Side-chain recognition between a nanobody and the copper chaperone PCu(A)C

The target was PCu(A)C, a copper chaperone from Burkholderiales. Its binding site was a methionine-rich surface of strands and loops, with aspartates at its margins. The binder was a 117-residue nanobody. All structures and binding effects described here were computed, not measured in a laboratory.

Target sequence: MTMKHLFSATLIALAALGATAAGAHEFKQRDIRIVHPYAVPSLAGVPNGMAFVDLQNQGRAGDRLVRLSSPAAAGVEVHEMKTEAGVMKMRPLDGLALAPGRTVKMADSGLHLMLVGLKAPLKTGDKVPVTLVFEKSGETTVDFWVQDRATGDAAMHRHHDHKH

Starting binder: EVQLVESGGGLVQPGGSLRLSCVGSGRIFGLGMVGWYRQAPGQEPEFLARIIGGGITKYADSVKGRFTISRDLAKSTVYLQMDYLKPEDTAVYYCNALDLVTLKFAWGQGTQVTVSS

Predicted structure:
């Protein structure tokens, strides 16, 4: 048994683990990284849904998220929460500036995606395709995973939901 | 029309704990966005905590480590656990929720919290 065979097997295992962890929850469109896109489960009869994503501009020039769409809804808008005189208000943005080298984490920044006029309820485990159009980086379609991040592993919750 | 009712306020000594509840009516409560605020007499309302539909939470710096927001969607209830209470925490506490049907915020009528020795 030679030292080369042991090292080769180790390298393969480490590479597989590293690649799986790095690529699971992000996408890239030119200089824009699109990280952890997810949507919230919704109830029947609720016409609007919420989604979140982190956007990182790795380029040297500013860019701008200018339009969004999804076949799952009549429209997709970026909304900003603001407190005015102690009253919480929400408004749609015409676009979202992505400064060079910066990460916009929507949930941390008081931002979210609103899926206006849902075609059907969003169920945990579904994937919702959303097209993001960047002024400079062009357009891409990514899947937003329908999940409840605060309650832990979605797989565990699916097992509990299957019990009667 | 979404209606919210806060409860769980009261008189507590410094260093004590209280758990506030915000019970919502209607089928959209708890999946969107729910927040806790407080207002002392003569002051502007202060943001305390928010829980968003994905379960993501945010806290004001003044309450980080002492207050915890959580929810029970089956009971249409959002909680604010308040630990290590101080006299400056005395205020009326309000919850609000984003109504995902109307895209407007609804507010409760408030519950009084008094921290006094």
């Amino acid at each position: 048994m030679t030292m080369k065979h042991l090292f080769s097997a180790t390298l393969i295992a480490l590479a597989a683990l590293g690649a799986t962890a790095a690529g699971a929850h992000e996408f890239k469109q030119r200089d824009i990284r699109i990280v952890h896109p997810y949507a919230v489960p919704s109830l029947a009869g609720v016409p609007n849904g919420m989604a979140f994503v982190d956007l990182q501009n790795q380029g040297r020039a500013g860019d701008r998220l200018v339009r969004l769409s999804s076949p799952a809804a009549a429209g997709v808008e970026v909304h900003e929460m603001k407190t005015e005189a102690g009253v919480m208000k929400m408004r749609p943005l015409d676009g979202l500036a992505l400064a060079p080298g910066r990460t916009v984490k929507m949930a941390d920044s008081g931002l979210h995606l609103m899926l206006v006029g849902l075609k059907a309820p969003l169920k945990t485990g579904d994937k919702v395709p959303v097209t993001l159009v960047f002024e400079k980086s062009g357009e891409t379609t990514v899947d937003f995973w329908v999940q409840d991040r605060a309650t832990g592993d979605a797989a565990m919750h699916r097992h509990h939901d299957h019990k009667h | 029309e979404v209606q919210l009712v806060e409860s769980g306020g009261g008189l507590v000594q410094p260093g004590g704990s209280l758990r506030l509840s915000c019970v919502g009516s209607g089928r959209i409560f708890g999946l969107g966005m729910v927040g806790w605020y407080r207002q002392a007499p003569g002051q502007e309302p202060e943001f305390l905590a928010r829980i968003i539909g994905g379960g993501i939470t945010k806290y004001a710096d003044s309450v980080k480590g002492r207050f915890t927001i959580s929810r029970d969607l089956a009971k249409s209830t959002v909680y604010l656990q308040m630990d290590y209470l101080k006299p400056e925490d005395t205020a009326v506490y309000y919850c609000n929720a984003l109504d995902l049907v109307t895209l407007k915020f609804a507010w409760g009528q408030g519950t009084q919290v008094t921290v006094s020795s």

Numbering runs sequentially along each chain rather than following an antibody scheme. Initially, binder CDR3 lay across target N48, M50, M90 and M114, CDR2 met target Y38, F52 and A107, and CDR1 reached the loop around target L43. Every mutant was made from the current lead, the best design so far, and compared with it. Edits always refer to binder residues.

Mutant 1. For binding, G32R, L98F, L100F and V101Y together were predicted to be detrimental. In CDR3, F98 added target M114, Y101 added target V46, and F100 kept the leucine's partners. R32 in CDR1 only grazed a mostly nonpolar patch. The pose shifted and binder I28, L31 and L103 lost contacts, so the added bulk may have been hard to accommodate.

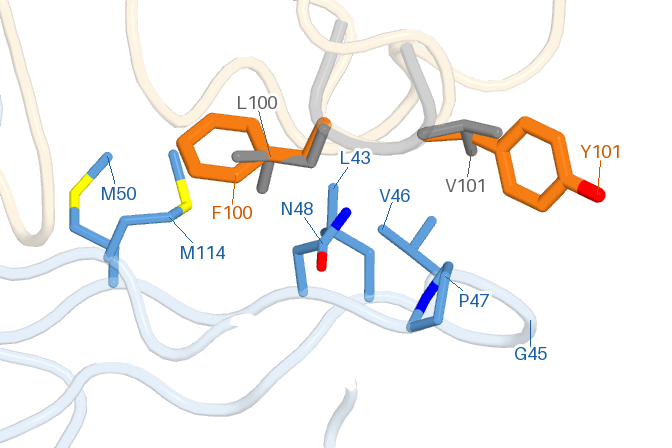
L100F and V101Y near target V46, P47 and M50, with old side chains gray, new ones orange and target residues blue. Each close-up shows one of several predicted models, with close polar atoms joined by dashes; the discussion ignores those that don't recur across predictions.

Mutant 2. I52M and L98I were assessed together, and the verdict was a predicted loss. Position 52 in CDR2 traded the aromatic ring of target F52 for the small A107, plausibly a poorer hydrophobic partner. I98 added target M50, but binder L103 left target M90.

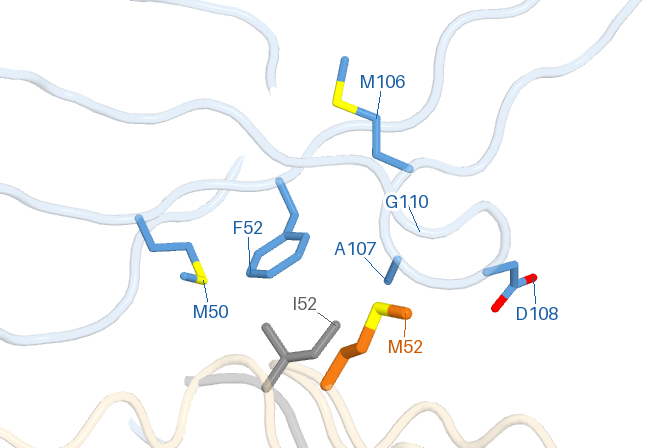
I52M near target F52 and A107.

Mutant 3. Once I28T and F29K were made in CDR1, the binder was expected to grip more tightly, and this became the current lead. T28 gave up target V46, while K29 packed against target L43, presumably through its aliphatic stem. The pose shifted, bringing binder M33 onto target M50 and binder K58 onto target D108. The benefit may have come from this resettling.

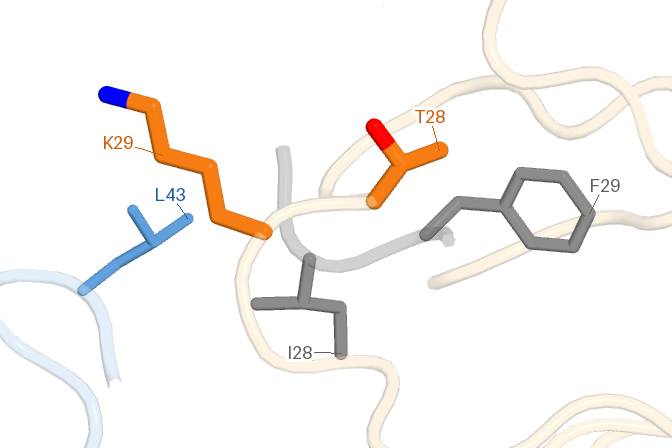
F29K and I28T with target L43, the old binder superimposed on the new pose.

Mutant 4. The variant with M33R, G55V, I56Y and L100F was predicted to associate about as readily as the current lead, which stayed. Y56 in CDR2 spread onto target V40 and P41 and hydrogen-bonded to the backbone of target Q147 and D148. However, R33 lost target M50 and F100 lost target M114, so gains and losses may have cancelled.

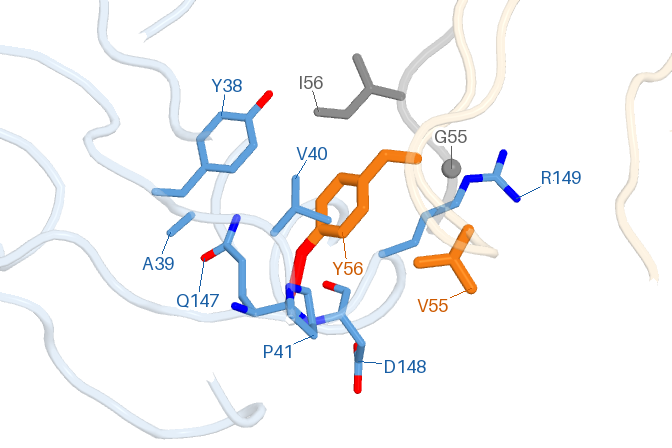
I56Y and G55V near target Y38, Q147 and D148.

Mutant 5. G55P with L98I was computed to be detrimental to binding. I98 again added target M50, whereas P55 made only glancing contact. The pose moved, breaking the salt bridge from binder K58 to target D108. Proline restricts the backbone and may have reshaped CDR2, although L98I had now appeared in two unfavorable mutants.

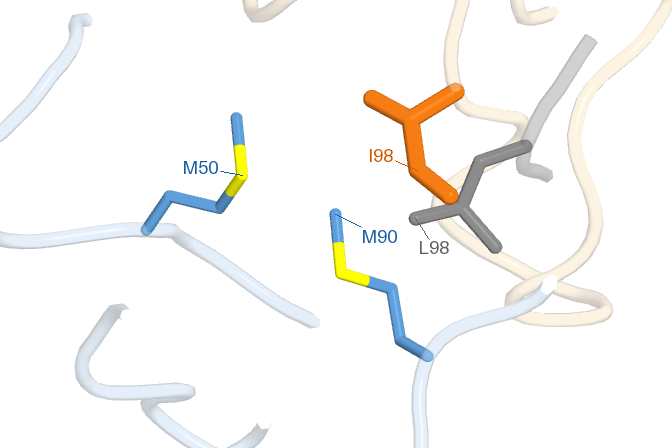
L98I beside target M50 and M90.

Mutant 6. For G53Y with F105I, the predicted verdict was neutral, leaving the current lead in place. Y53 reached target P41 and L43, and I105 added target M81 and M90 to the phenylalanine's M88 and K89. Binder I56 and L103 lost contacts, perhaps offsetting this packing.

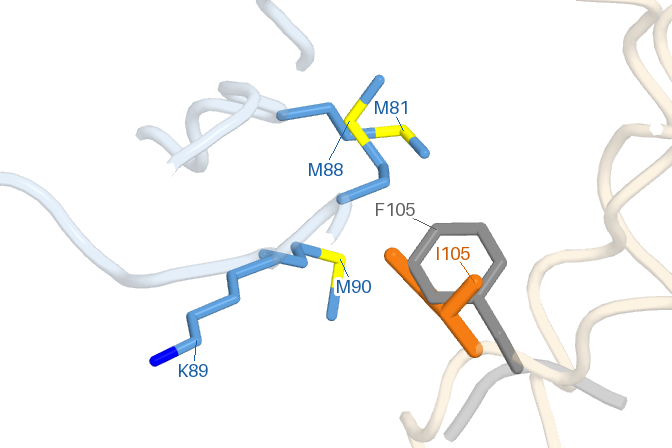
F105I among target M81, M88, K89 and M90.

Mutant 7. With K58S and L100G made, the modelled grip was far looser, and no reliable pose emerged. In the current lead, K58 paired with target D108 and L100 rested on target M50 and M114. Shortening both probably removed an electrostatic and a hydrophobic anchor at once.

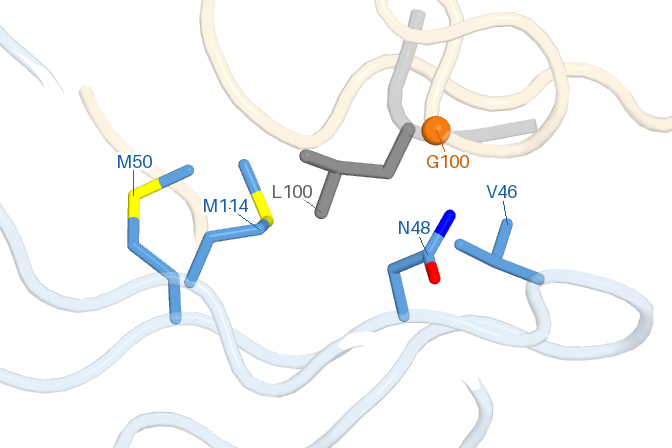
L100G with target N48, M50 and M114.

Mutant 8. The G30N, G54S, G55Q and L100F variant was predicted to associate far less readily. N30 gained a hydrogen bond to the backbone of target A44, and Q55 one to target R149. Yet the pose shifted, F100 exchanged target M114 for V46, and binder V101, L103 and F105 all shed contacts. The new polar bonds apparently could not compensate for a disturbed CDR3.

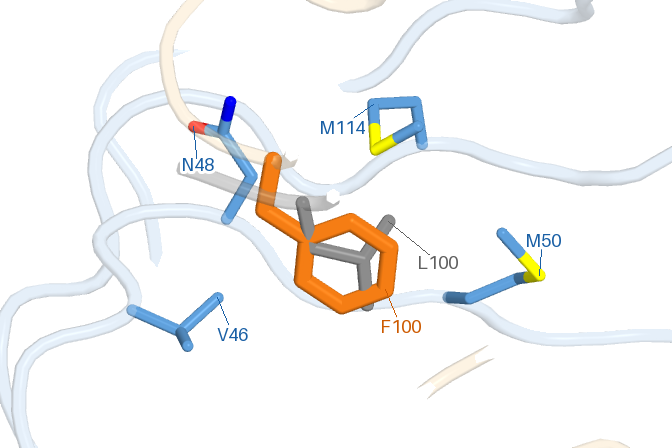
L100F near target V46, M50 and M114.

Mutant 9. G32Y with L100K was predicted to be severely detrimental, and the complex could not be modelled with confidence. Both positions had faced target M50. Placing a charged lysine where leucine had met methionines was a plausible cause, but the tyrosine's share was unresolved.

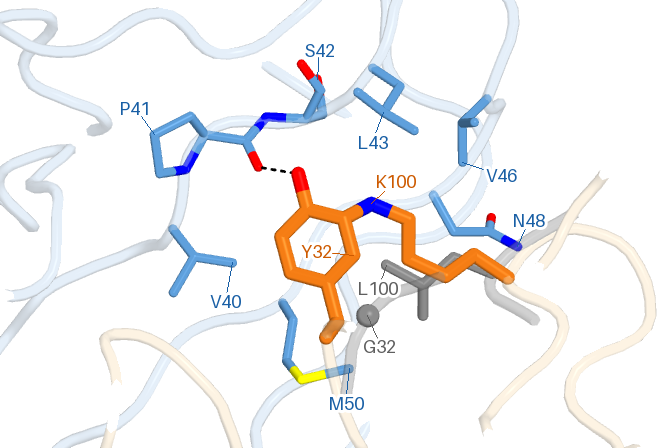
L100K and G32Y near target L43, N48 and M50.

Mutant 10. L31V, G54Y, G55S and F105M were assessed together, giving a predicted gain and a new current lead. M105 moved from target M88 and K89 to M81 and M90, where a flexible thioether may have fitted well among other methionines. Y54 and S55 only skirted target D148, and V31 had no lasting contact. No edit could be credited alone.

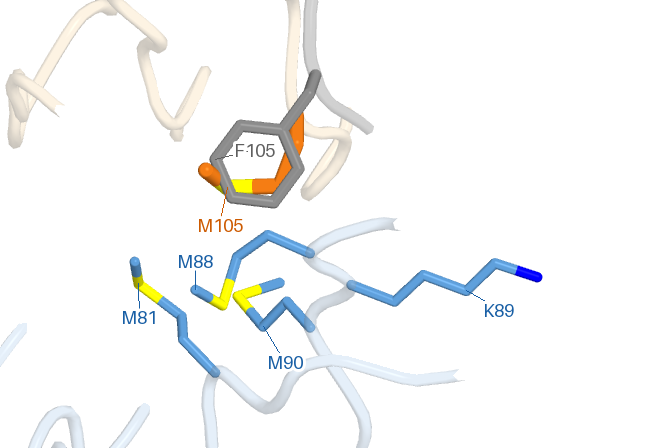
F105M among target M81, M88 and M90.

Mutant 11. Once T28I, K29F, V31L and M105F restored four starting residues, the expected grip was looser. F29 lost the lysine's light touch on target L43 and V46, L31 found target P41, and F105 exchanged target M90 for M88. The pose shifted, and binder I56, K58 and V101 lost packing. Greater hydrophobicity in CDR1 thus brought no evident reward.

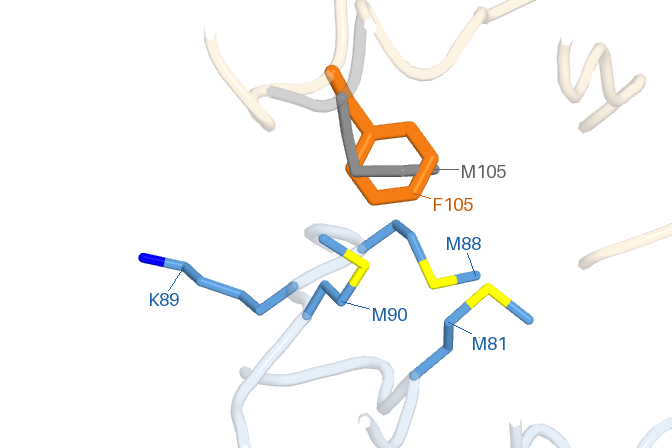
M105F near target M81, M88 and M90.

Mutant 12. The G30T, R50Q, S55R and K58N variant was computed to associate less readily. T30 packed on target V46, and R55 formed a salt bridge with target D148. Meanwhile, Q50 lost the arginine's hydrogen bond to the target A107 backbone, and N58 lost the bridge to target D108. The new ion pair seemingly did not replace them.

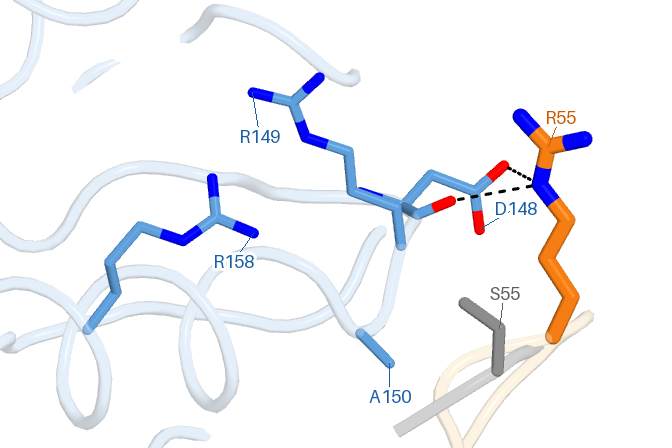
S55R beside target D148 and R149.

Mutant 13. For binding, Y54V, K58S, V101T and M105F were predicted to be detrimental. F105 added target M88 and K89, but V54 withdrew from target P41 and L43, and T101 moved from target V46 to P47. S58 was too short and uncharged to pair with target D108, again suggesting a role for the lysine.

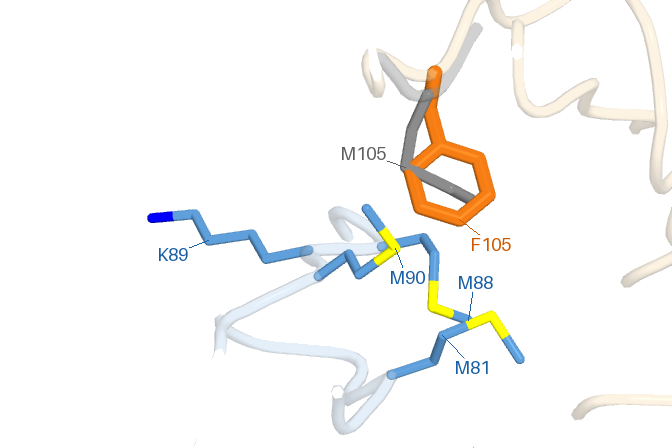
M105F with target M81, M88, K89 and M90.

Mutant 14. For G32E, S55G, I56V and L100I, the verdict was a large predicted loss. E32 put a carboxylate against nonpolar target M50, which probably carried a desolvation cost, while I100 left that methionine for V46. G55 lost contact, and the shorter V56 only brushed target Y38. New CDR1 contacts through K29 did not rescue the design.

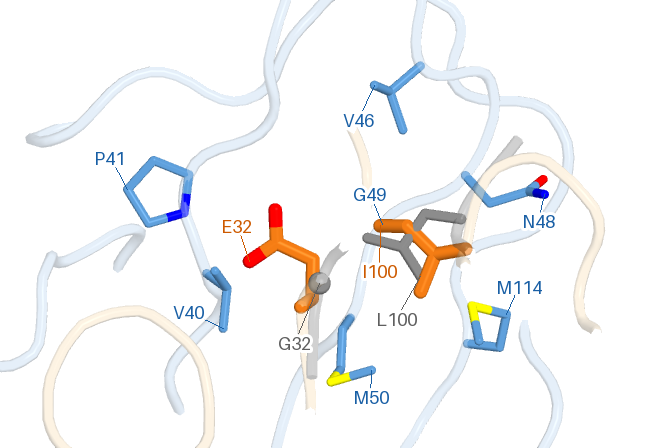
L100I and G32E around target M50.

Mutant 15. Once G32F and Y54A were made, the binder was expected to grip more tightly, and it became the current lead. Where glycine had scarcely reached target M50, F32 packed on target V40, L43 and M50. Its wholly nonpolar ring suited this patch, and the smaller A54 may have made room. In the shifted pose, binder I52 and I56 gained target V40, and framework L73 gained target L43.

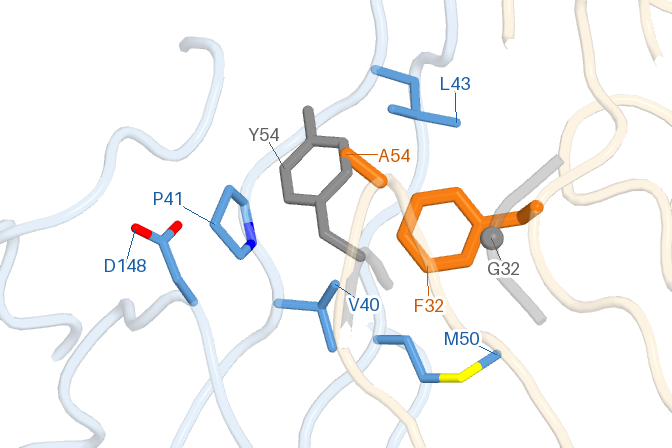
G32F and Y54A near target V40, L43 and M50.

Mutant 16. The T28I, K29F, V31L and A54L variant was predicted to associate far less readily and had no dependable pose. The replaced residues had touched the target lightly at most, so their contacts did not explain the result. Crowding near the target L43 loop was one possibility.

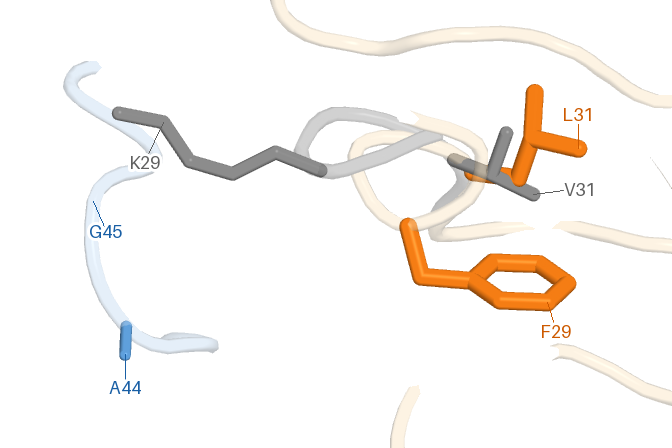
K29F and V31L near target A44 and G45, the variant superimposed on the earlier design's pose.

Mutant 17. F32M, G53S, L100I and L103I were computed to be strongly detrimental. M32 kept the phenylalanine's partners, and S53 packed on target V40. However, I100 lost target G49 and M50, I103 exchanged target M114 for M90, and binder M33 also left target M50. As in mutant 14, isoleucine's branching near the backbone may have kept position 100 off that methionine.

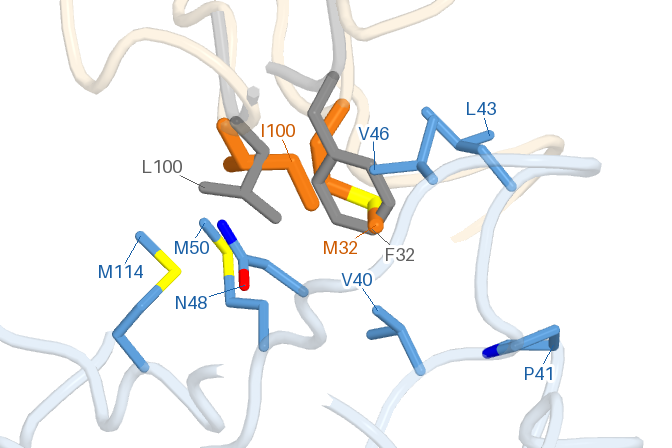
L100I and F32M near target L43, M50 and M114.

Mutant 18. A54V with L100G drew the verdict of a large predicted loss. V54, like alanine, only grazed target L43. G100 retained the backbone hydrogen bond to target N48 but lost all the leucine's packing, including that on target V46, M50 and M114. The hydrogen bond alone was apparently insufficient.

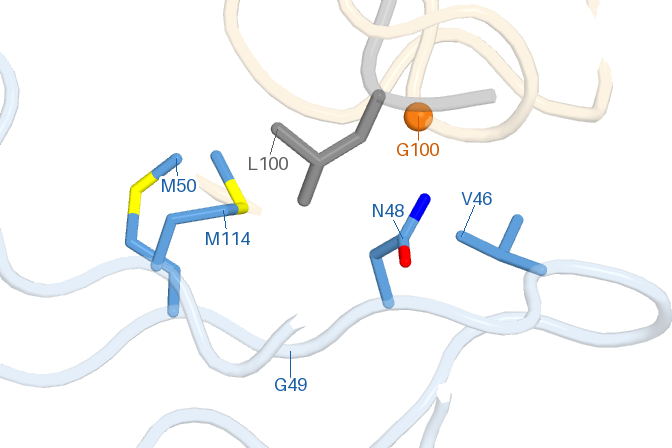
L100G with target V46, N48, M50 and M114.

The best design was mutant 15, which carried I28T, F29K, L31V, G32F, G54A, G55S and F105M relative to the start. It was predicted to bind far better than the starting design, with a confidently modelled interface.

Final binder: EVQLVESGGGLVQPGGSLRLSCVGSGRTKGVFMVGWYRQAPGQEPEFLARIIGASITKYADSVKGRFTISRDLAKSTVYLQMDYLKPEDTAVYYCNALDLVTLKMAWGQGTQVTVSS

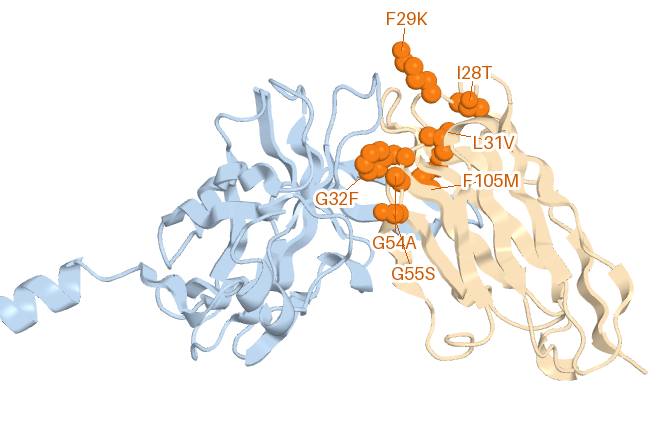
The whole final complex, target pale blue and binder pale orange, with side chains that differ from the start as orange spheres.

The predictions favored close nonpolar packing around target M50, though edits always came in groups and individual roles remain inferences. Leucine suited binder position 100, covering target V46, M50 and M114 while its backbone bonded to target N48. Phenylalanine suited position 32, against target V40, L43 and M50, when paired with alanine at 54. Binder M33, L98, L103 and M105 covered the target's methionines, and I52 and I56 met target V40. Among polar contacts, the predictions favored keeping binder K58 opposite target D108, with binder S55 bonded to the target D148 backbone. They disfavored mutants with charge at 32 or 100, glycine or isoleucine at 100, a short neutral residue at 58, or the original isoleucine and phenylalanine restored at 28 and 29.